Nanobody mutations against a P22 antirepressor C-terminal domain-containing protein

Target, from Rodentibacter pneumotropicus: MTNRSNEKGRQIRKYFIECEKQAKLLQLALPEPPKMYQRDLTEKEMQDWCWAWYALRNYIDLTDKLQKQFGGFGGDYARAIRQLNERYGKLPQEMLPMLQRITAEFNQDITYGNG

Starting nanobody (VHH): QVQLVESGGGSVQAGGSLRLSCAASGNTDSIELYGWFRQAPGKEREGVAALLPPVLLAYYADSVKGRFTVSLDNAKNTVYLQMNSLKPEDTALYYCAAVFDPGPGKPLDEGEYDYWGQGTQVTVSA

Modelled complex:
């Protein structure tokens, strides 16, 4: 969902609100809403976050390939590779929606002059 | 490998708009950074905009910030450059570029890109 106009952006946000509402109906408990924190990022800080994510994704992709290649071997390196994949392997995918949301807001700010 | 084909160039009066398209074909799933570059007569080629598709981070040269917008249609493997408020100094041959394995340093540096289109001409009259 990278193509937005003001009207389409409003419709996309309404769609995500509806999806979140359906997900909450599947939960049997009503937890407290998460506490929100507001912080500004400089252009460089936003870029550094995105490239840190990109690097992490690439390192995880590499360890996944190594595990497939060496997964039947014993030893300290094979064990370390398995542990890295099991512990962190899903982290890039889990972080991606948050980064895409933040970059969408950042791209709009630098494109439309909200500064 | 990857082929990049630009389109959408043309002539427009100052203050006008154009949208450039860059259709990518071949091993497009491996593309991790798209760039738009331009070369005016007698000048070096310069970076204009770039897009890092996984996180959708955009880069713009200072001279085009607020006027140009880069975007991607993944379903069509097509990257766009929307150019608004065009000026005569935007007149140039515009190139699309791509790379599989970008670094964080200089997304607007032509040395970071491996694949290039043939270019599409944009002419902005006063």
């Amino acid at each position: 969902m990278t193509n937005r106009s003001n009207e389409k952006g409003r419709q996309i946000r309404k769609y995500f609100i509806e999806c979140e509402k359906q997900a909450k109906l599947l939960q049997l408990a009503l937890p407290e809403p998460p506490k929100m924190y507001q912080r500004d990022l400089t252009e460089k800080e936003m870029q550094d976050w995105c490239w840190a994510w990109y690097a992490l994704r690439n390192y995880i992709d590499l360890t996944d390939k190594l595990q497939k290649q060496f997964g039947g071997f014993g030893g300290d390196y094979a064990r370390a590779i398995r542990q890295l994949n099991e512990r962190y392997g899903k982290l890039p995918q889990e972080m991606l929606p948050m980064l895409q949301r933040i970059t969408a807001e950042f791209n709009q700010d630098i494109t439309y002059g909200n500064g | 490998q990857v082929q990049l084909v630009e389109s959408g160039g043309g002539s427009v009066q100052a203050g006008g708009s154009l949208r450039l398209s860059c259709a990518a074909s071949g091993n497009t799933d491996s593309i991790e950074l798209y760039g738009w570059f331009r070369q005016a007569p007698g000048k070096e080629r310069e970076g204009v905009a770039a897009l890092l598709p996984p996180v959708l981070l955009a880069y713009y040269a200072d001279s085009v910030k607020g006027r140009f917008t880069v975007s991607l249609d993944n379903a069509k493997n097509t990257v766009y450059l929307q150019m608004n408020s065009l000026k005569p100094e935007d007149t140039a041959l515009y190139y699309c570029a791509a790379v599989f394995d970008p670094g964080p340093g200089k997304p607007l540096d032509e040395g970071e890109y491996d694949y290039w289109g043939q270019g599409t001409q944009v002419t902005v009259s006063a």

The site was a helical surface of the target that included Cys50, Trp51, Trp53, Tyr54 and Arg57 in one stretch and Thr103, Phe106 and Asn107 in another. The nanobody met it with CDR2, parts of CDR1 and CDR3, and some framework. Residues are numbered sequentially along each chain, without an antibody numbering scheme. All structures here were predicted, and every outcome was computed from them rather than measured. Each design carried one nanobody mutation and was compared with the template, the best design up to that point.

F100W enlarged an aromatic residue in CDR3 that only grazed the target's Tyr54. Predicted binding was essentially unchanged. The tryptophan remained just as peripheral, so its extra ring apparently found nothing to cover.

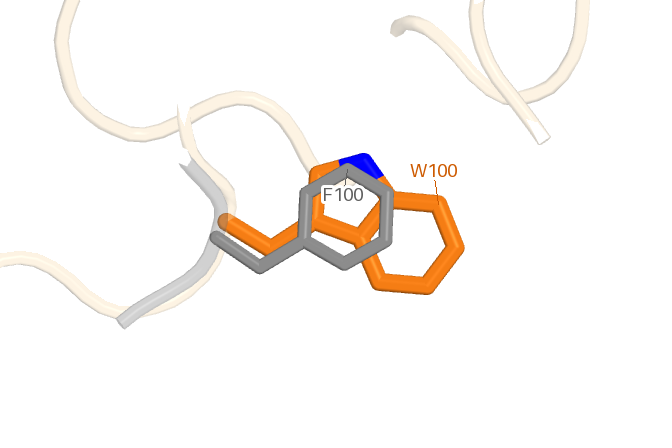
F100W, with no target residue near enough to draw; close-ups show the old side chain in gray, the new one in orange and target residues in blue. Dashes in these pictures mark polar contacts in a single prediction; the description keeps to bonds found in a majority of the models.

L57P replaced a CDR2 leucine that lay against the target's Gln47, Cys50, Thr103 and Phe106. The design was predicted to bind far worse, and no reliable complex was obtained. Proline probably could not fill the same space between the helices, and it also restricts the backbone.

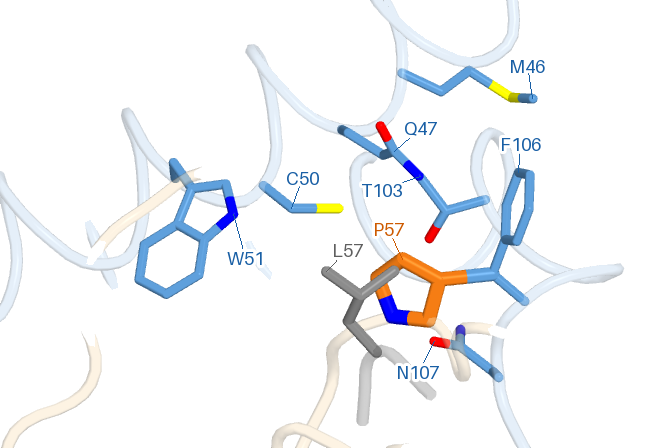
L57P among target residues including Gln47, Cys50, Thr103 and Phe106.

Y59R changed the CDR2 tyrosine that rested on the target's Gln47 and hydrogen bonded to its Trp51. This was computed to be strongly unfavorable, leaving the binding mode uncertain. A flexible, charged chain was presumably a poor substitute for a flat ring with a polar tip.

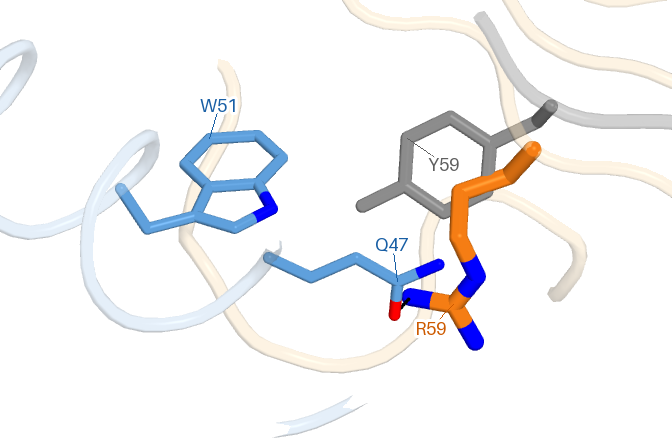
Y59R beside target Gln47 and Trp51.

V55I lengthened a CDR2 valine that contacted the target's Cys50, Trp53 and Leu99 and made a backbone hydrogen bond to Thr103. The design was predicted to bind about as well as the template. Isoleucine also reached target Leu96, but the nanobody shifted, losing hydrogen bonds to target Thr103 and Gln100 and packing against Phe106 and Ile110. With new contacts at target Tyr54 and Tyr112, gains and losses seemed to cancel.

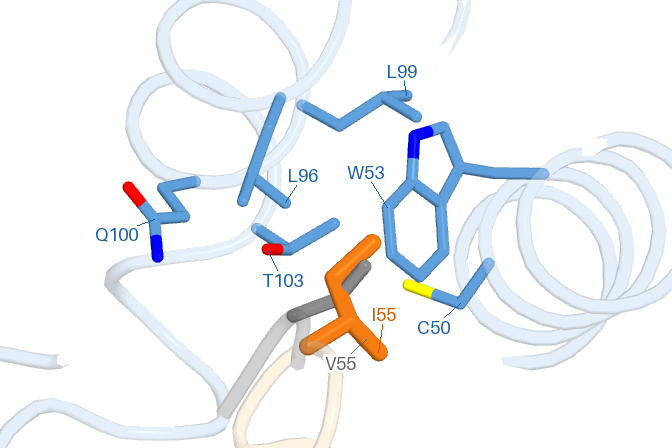
V55I with target Cys50, Trp53, Leu96 and Leu99.

A58P altered a CDR2 alanine that touched the target's Asn107 and hydrogen bonded to it through the backbone. The mutation was predicted to improve binding and entered the template. Proline packed against both Phe106 and Asn107. Nanobody residues 56 and 58 lost their backbone bonds to Asn107, but framework Tyr60 and the Val70 backbone now bonded to it, and framework Thr69 bonded to target Thr111. The ring may have stiffened CDR2 in a shape that brought the framework into play.

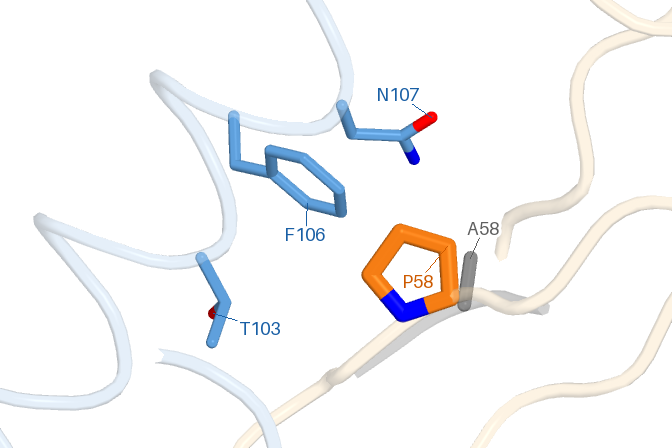
A58P next to target Thr103, Phe106 and Asn107.

D101R reversed the charge of a CDR3 aspartate that had only marginal contact with the target's Tyr54. It was computed to be unfavorable. Arginine was equally marginal there, and the hydrogen bonds from nanobody Thr69 and Val70 disappeared, which suggested an indirect effect on how the nanobody sat.

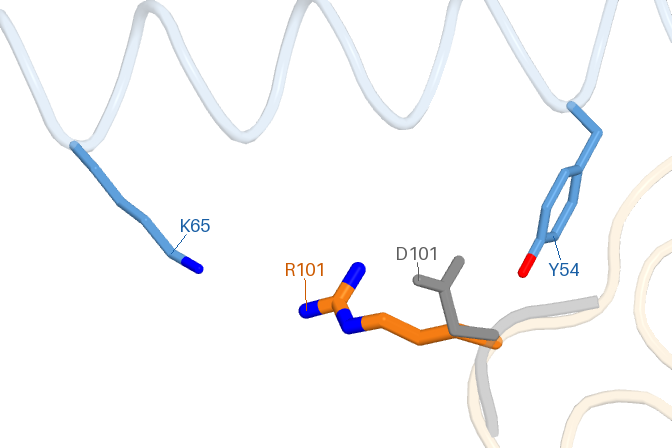
D101R with the target's Tyr54 and Lys65.

D101M put a neutral, hydrophobic chain in place of the same aspartate at the edge of target Tyr54. This design was predicted to bind worse. Methionine gained no real contact, and the nanobody moved, costing CDR2 its hydrogen bonds to target Gln100 and Thr103 and its packing against Leu99. An added positive charge was therefore unlikely to be the only problem at this position.

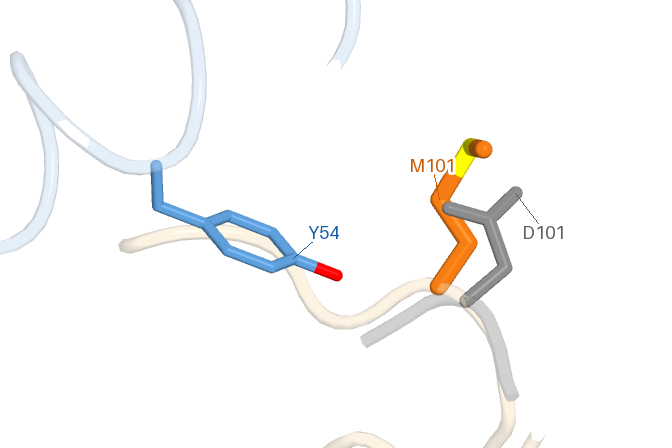
D101M near target Tyr54.

D101Y offered an aromatic ring where the aspartate skimmed target Tyr54. It was predicted to impair binding severely, and the nanobody could not be placed with confidence. Taken together, the three replacements suggested that Asp101 mattered through its charge or its support of the CDR3 shape, though its sparse target contacts could not establish this.

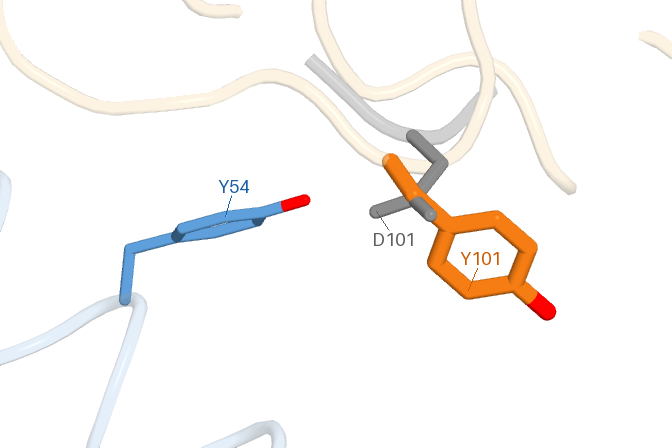
D101Y near target Tyr54.

L57W enlarged the CDR2 leucine, which in this template touched the target's Gln47, Cys50 and Thr103. The change was computed to be highly unfavorable and gave no dependable complex. Tryptophan was probably too bulky. Alongside the proline result, this pointed to a space closely matched to leucine.

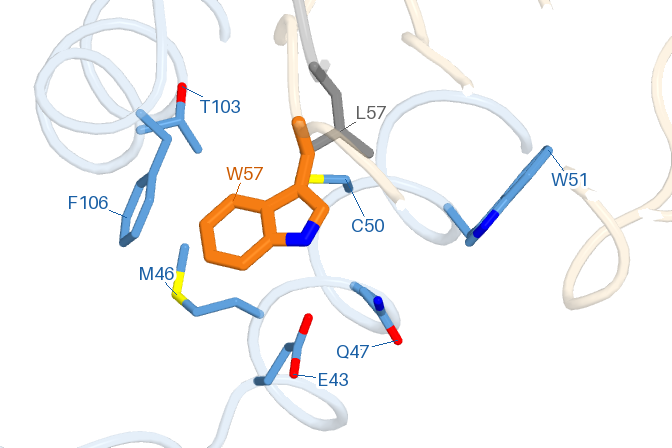
L57W among target residues including Gln47, Cys50, Trp51 and Thr103.

E32S removed the charge from a CDR1 glutamate that lay against the target's Tyr54 and formed a salt bridge with its Arg57. The design was predicted to bind much worse, with no well-defined placement. Serine is short and neutral, so loss of the salt bridge was the likely cause.

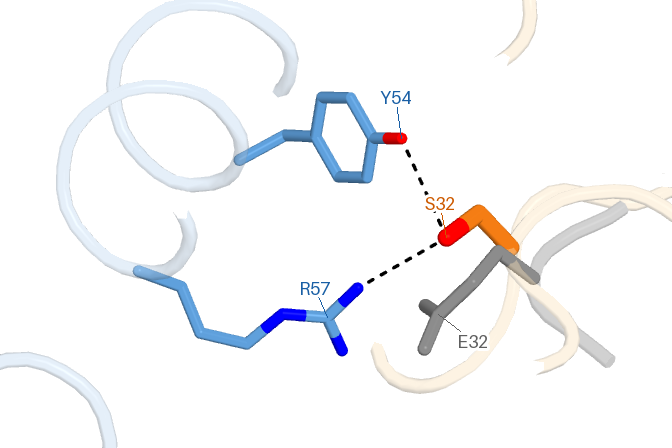
E32S facing target Tyr54 and Arg57.

E32D shortened that glutamate, the partner of target Tyr54 and Arg57, while keeping its charge. This was computed to be favorable, and Asp32 joined Pro58 in the template. Aspartate retained the salt bridge and the packing and added a hydrogen bond to Tyr54. The shorter chain may have positioned its carboxylate to serve both partners.

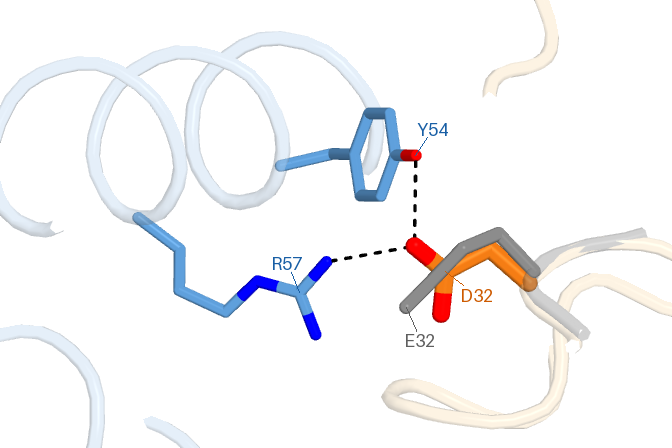
E32D facing target Tyr54 and Arg57.

P102E substituted an acid for the CDR3 proline that sat against the target's Trp51 and Tyr54. It was predicted to impair binding greatly, and no trustworthy complex emerged. Proline rings stack well on aromatic faces, whereas glutamate would be expected to bring a charge to that surface and loosen the loop.

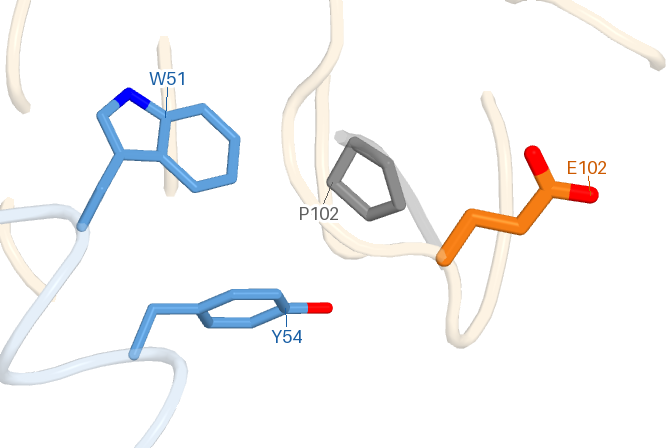
P102E, overlaid on the template's pose, with target Trp51 and Tyr54.

G103A added a methyl group to a CDR3 glycine that only brushed the target's Trp51. The design was predicted to bind worse. Alanine touched Trp51 just as lightly, and the contacts offered no explanation for the decline.

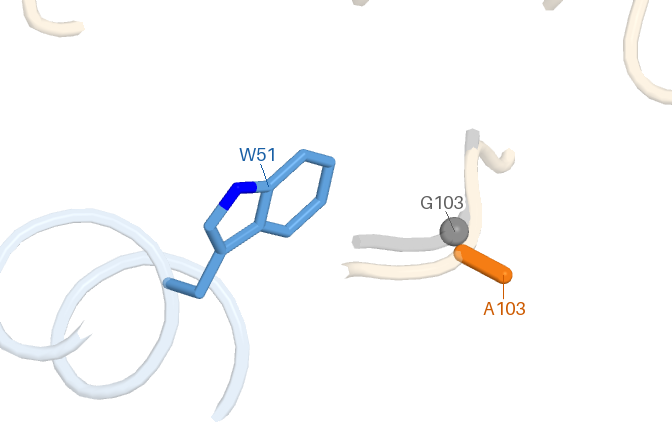
G103A near target Trp51.

P107F exchanged another CDR3 proline, also on the fringe of target Trp51, for a large aromatic residue. The result was computed to be very unfavorable, with the nanobody's position unresolved. Because the proline had so little direct contact, its role may have been to shape the loop.

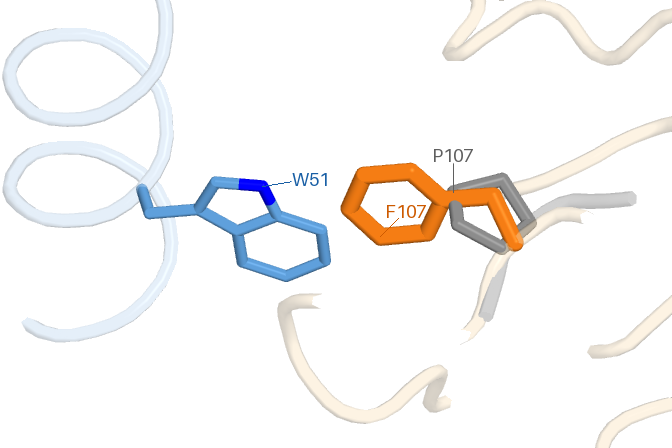
P107F near target Trp51.

P53S replaced a CDR2 proline that had no consistent contact with the target. It was predicted to improve binding and was carried forward with Asp32 and Pro58. Serine made no consistent contact either, but nanobody Leu57 regained its packing against target Phe106. A freer backbone may have let the loop settle more closely.

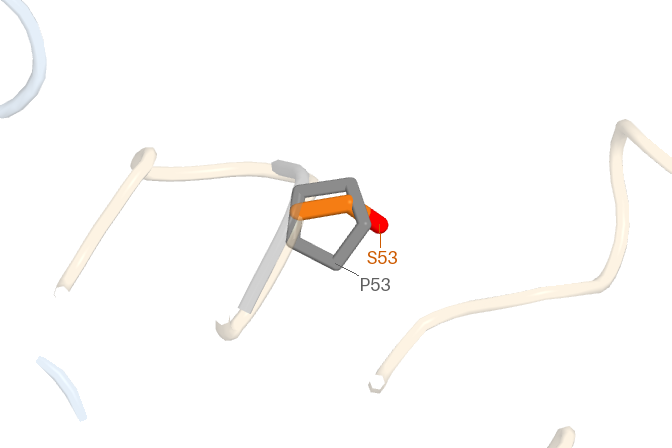
P53S, with no target residue near enough to draw.

Y59D placed an acid at the CDR2 tyrosine that contacted the target's Gln47 and hydrogen bonded to Trp51. The design was predicted to bind worse. Aspartate lost both interactions and lay close to the like charge of target Glu43, although nanobody Pro54 picked up packing on target Tyr54. Since arginine had also fared poorly, losing the tyrosine probably mattered beyond any repulsion.

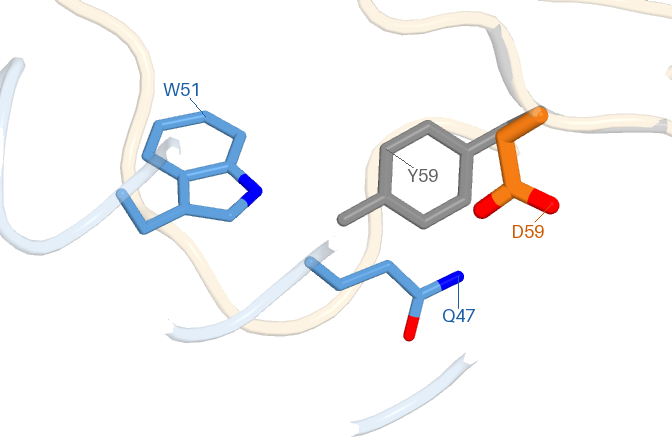
Y59D beside target Gln47 and Trp51.

D32E restored the longer acid in CDR1, where aspartate bridged to target Arg57 and both packed against and hydrogen bonded to Tyr54. The mutation was computed to be roughly neutral, and the template kept Asp32. Glutamate now made all the same interactions. Nanobody Leu52 and Pro54 gained contact with Tyr54, while the Phe100 backbone lost its hydrogen bond to it. Aspartate's earlier advantage thus seemed to depend on context, as Ser53 had been introduced in between.

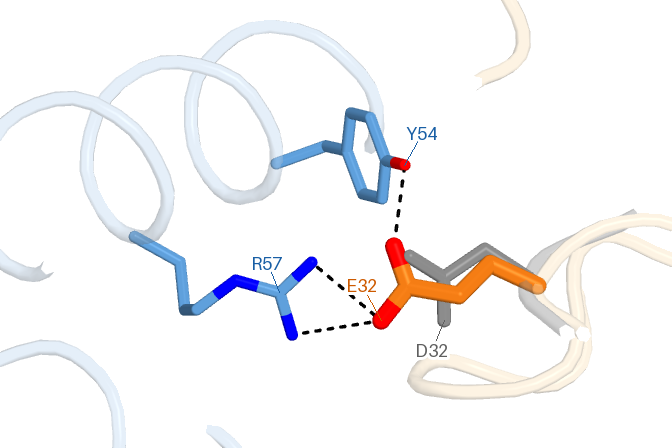
D32E facing target Tyr54 and Arg57.

G103E put a charged side chain on the CDR3 glycine at the margin of target Trp51. Predicted binding stayed about the same, and the mutation was not kept. Glutamate hardly touched Trp51, while nanobody Pro54 gained contact with target Leu96. This tolerance argued against a strict need for glycine and left the alanine result unexplained.

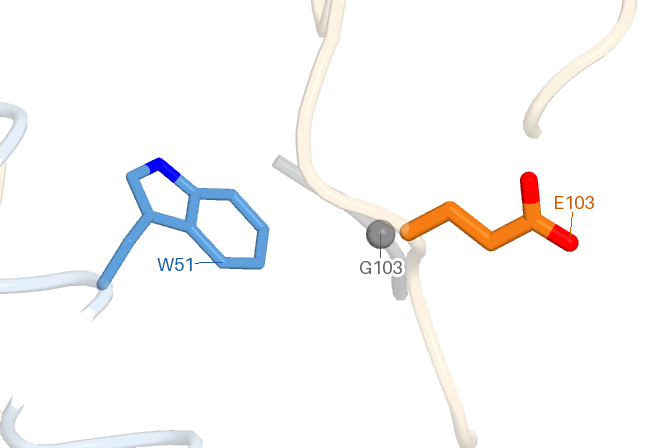
G103E near target Trp51.

The best design combined E32D + P53S + A58P. It had a confidently modelled interface and was predicted to bind far better than the starting nanobody.

Final sequence: QVQLVESGGGSVQAGGSLRLSCAASGNTDSIDLYGWFRQAPGKEREGVAALLSPVLLPYYADSVKGRFTVSLDNAKNTVYLQMNSLKPEDTALYYCAAVFDPGPGKPLDEGEYDYWGQGTQVTVSA

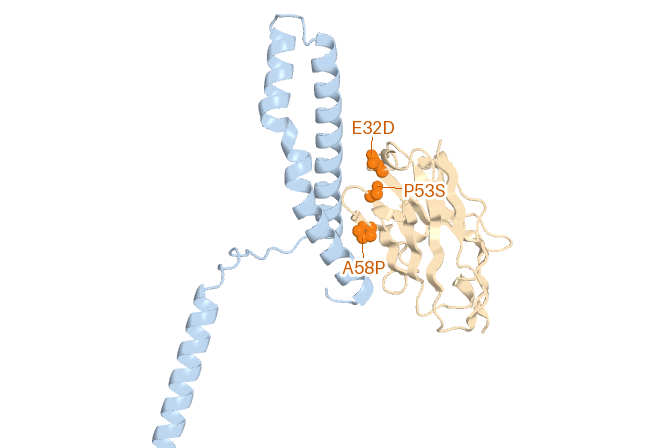
The final complex, with the target in pale blue, the nanobody in pale orange and side chains that differ from the start as orange spheres.

For this target, the predictions favored a closely fitted, largely nonpolar CDR2. That meant valine or isoleucine at nanobody position 55 against target Cys50, Trp53 and Leu99, leucine at 57 between the helices, proline at 58 against Phe106 and Asn107, and tyrosine at 59 against Gln47 and Trp51. Serine was preferred to proline at 53, away from direct contact. The framework added hydrogen bonds to target Asn107 and Thr111 and a salt bridge from Lys65 to target Glu43, though these positions were not varied.

Around the target's Tyr54 and Arg57, the predictions favored an acid at nanobody position 32, with either length serving in the final context. In CDR3 they favored keeping Pro102 against target Trp51 and Tyr54, along with Asp101 and Pro107 despite their scant contact. They argued against losing the charge at 32, placing proline or a bulky ring at 57, putting charged residues at 59 or 102, and using alanine at 103. Larger aromatic side chains at the CDR3 fringe brought no predicted gain.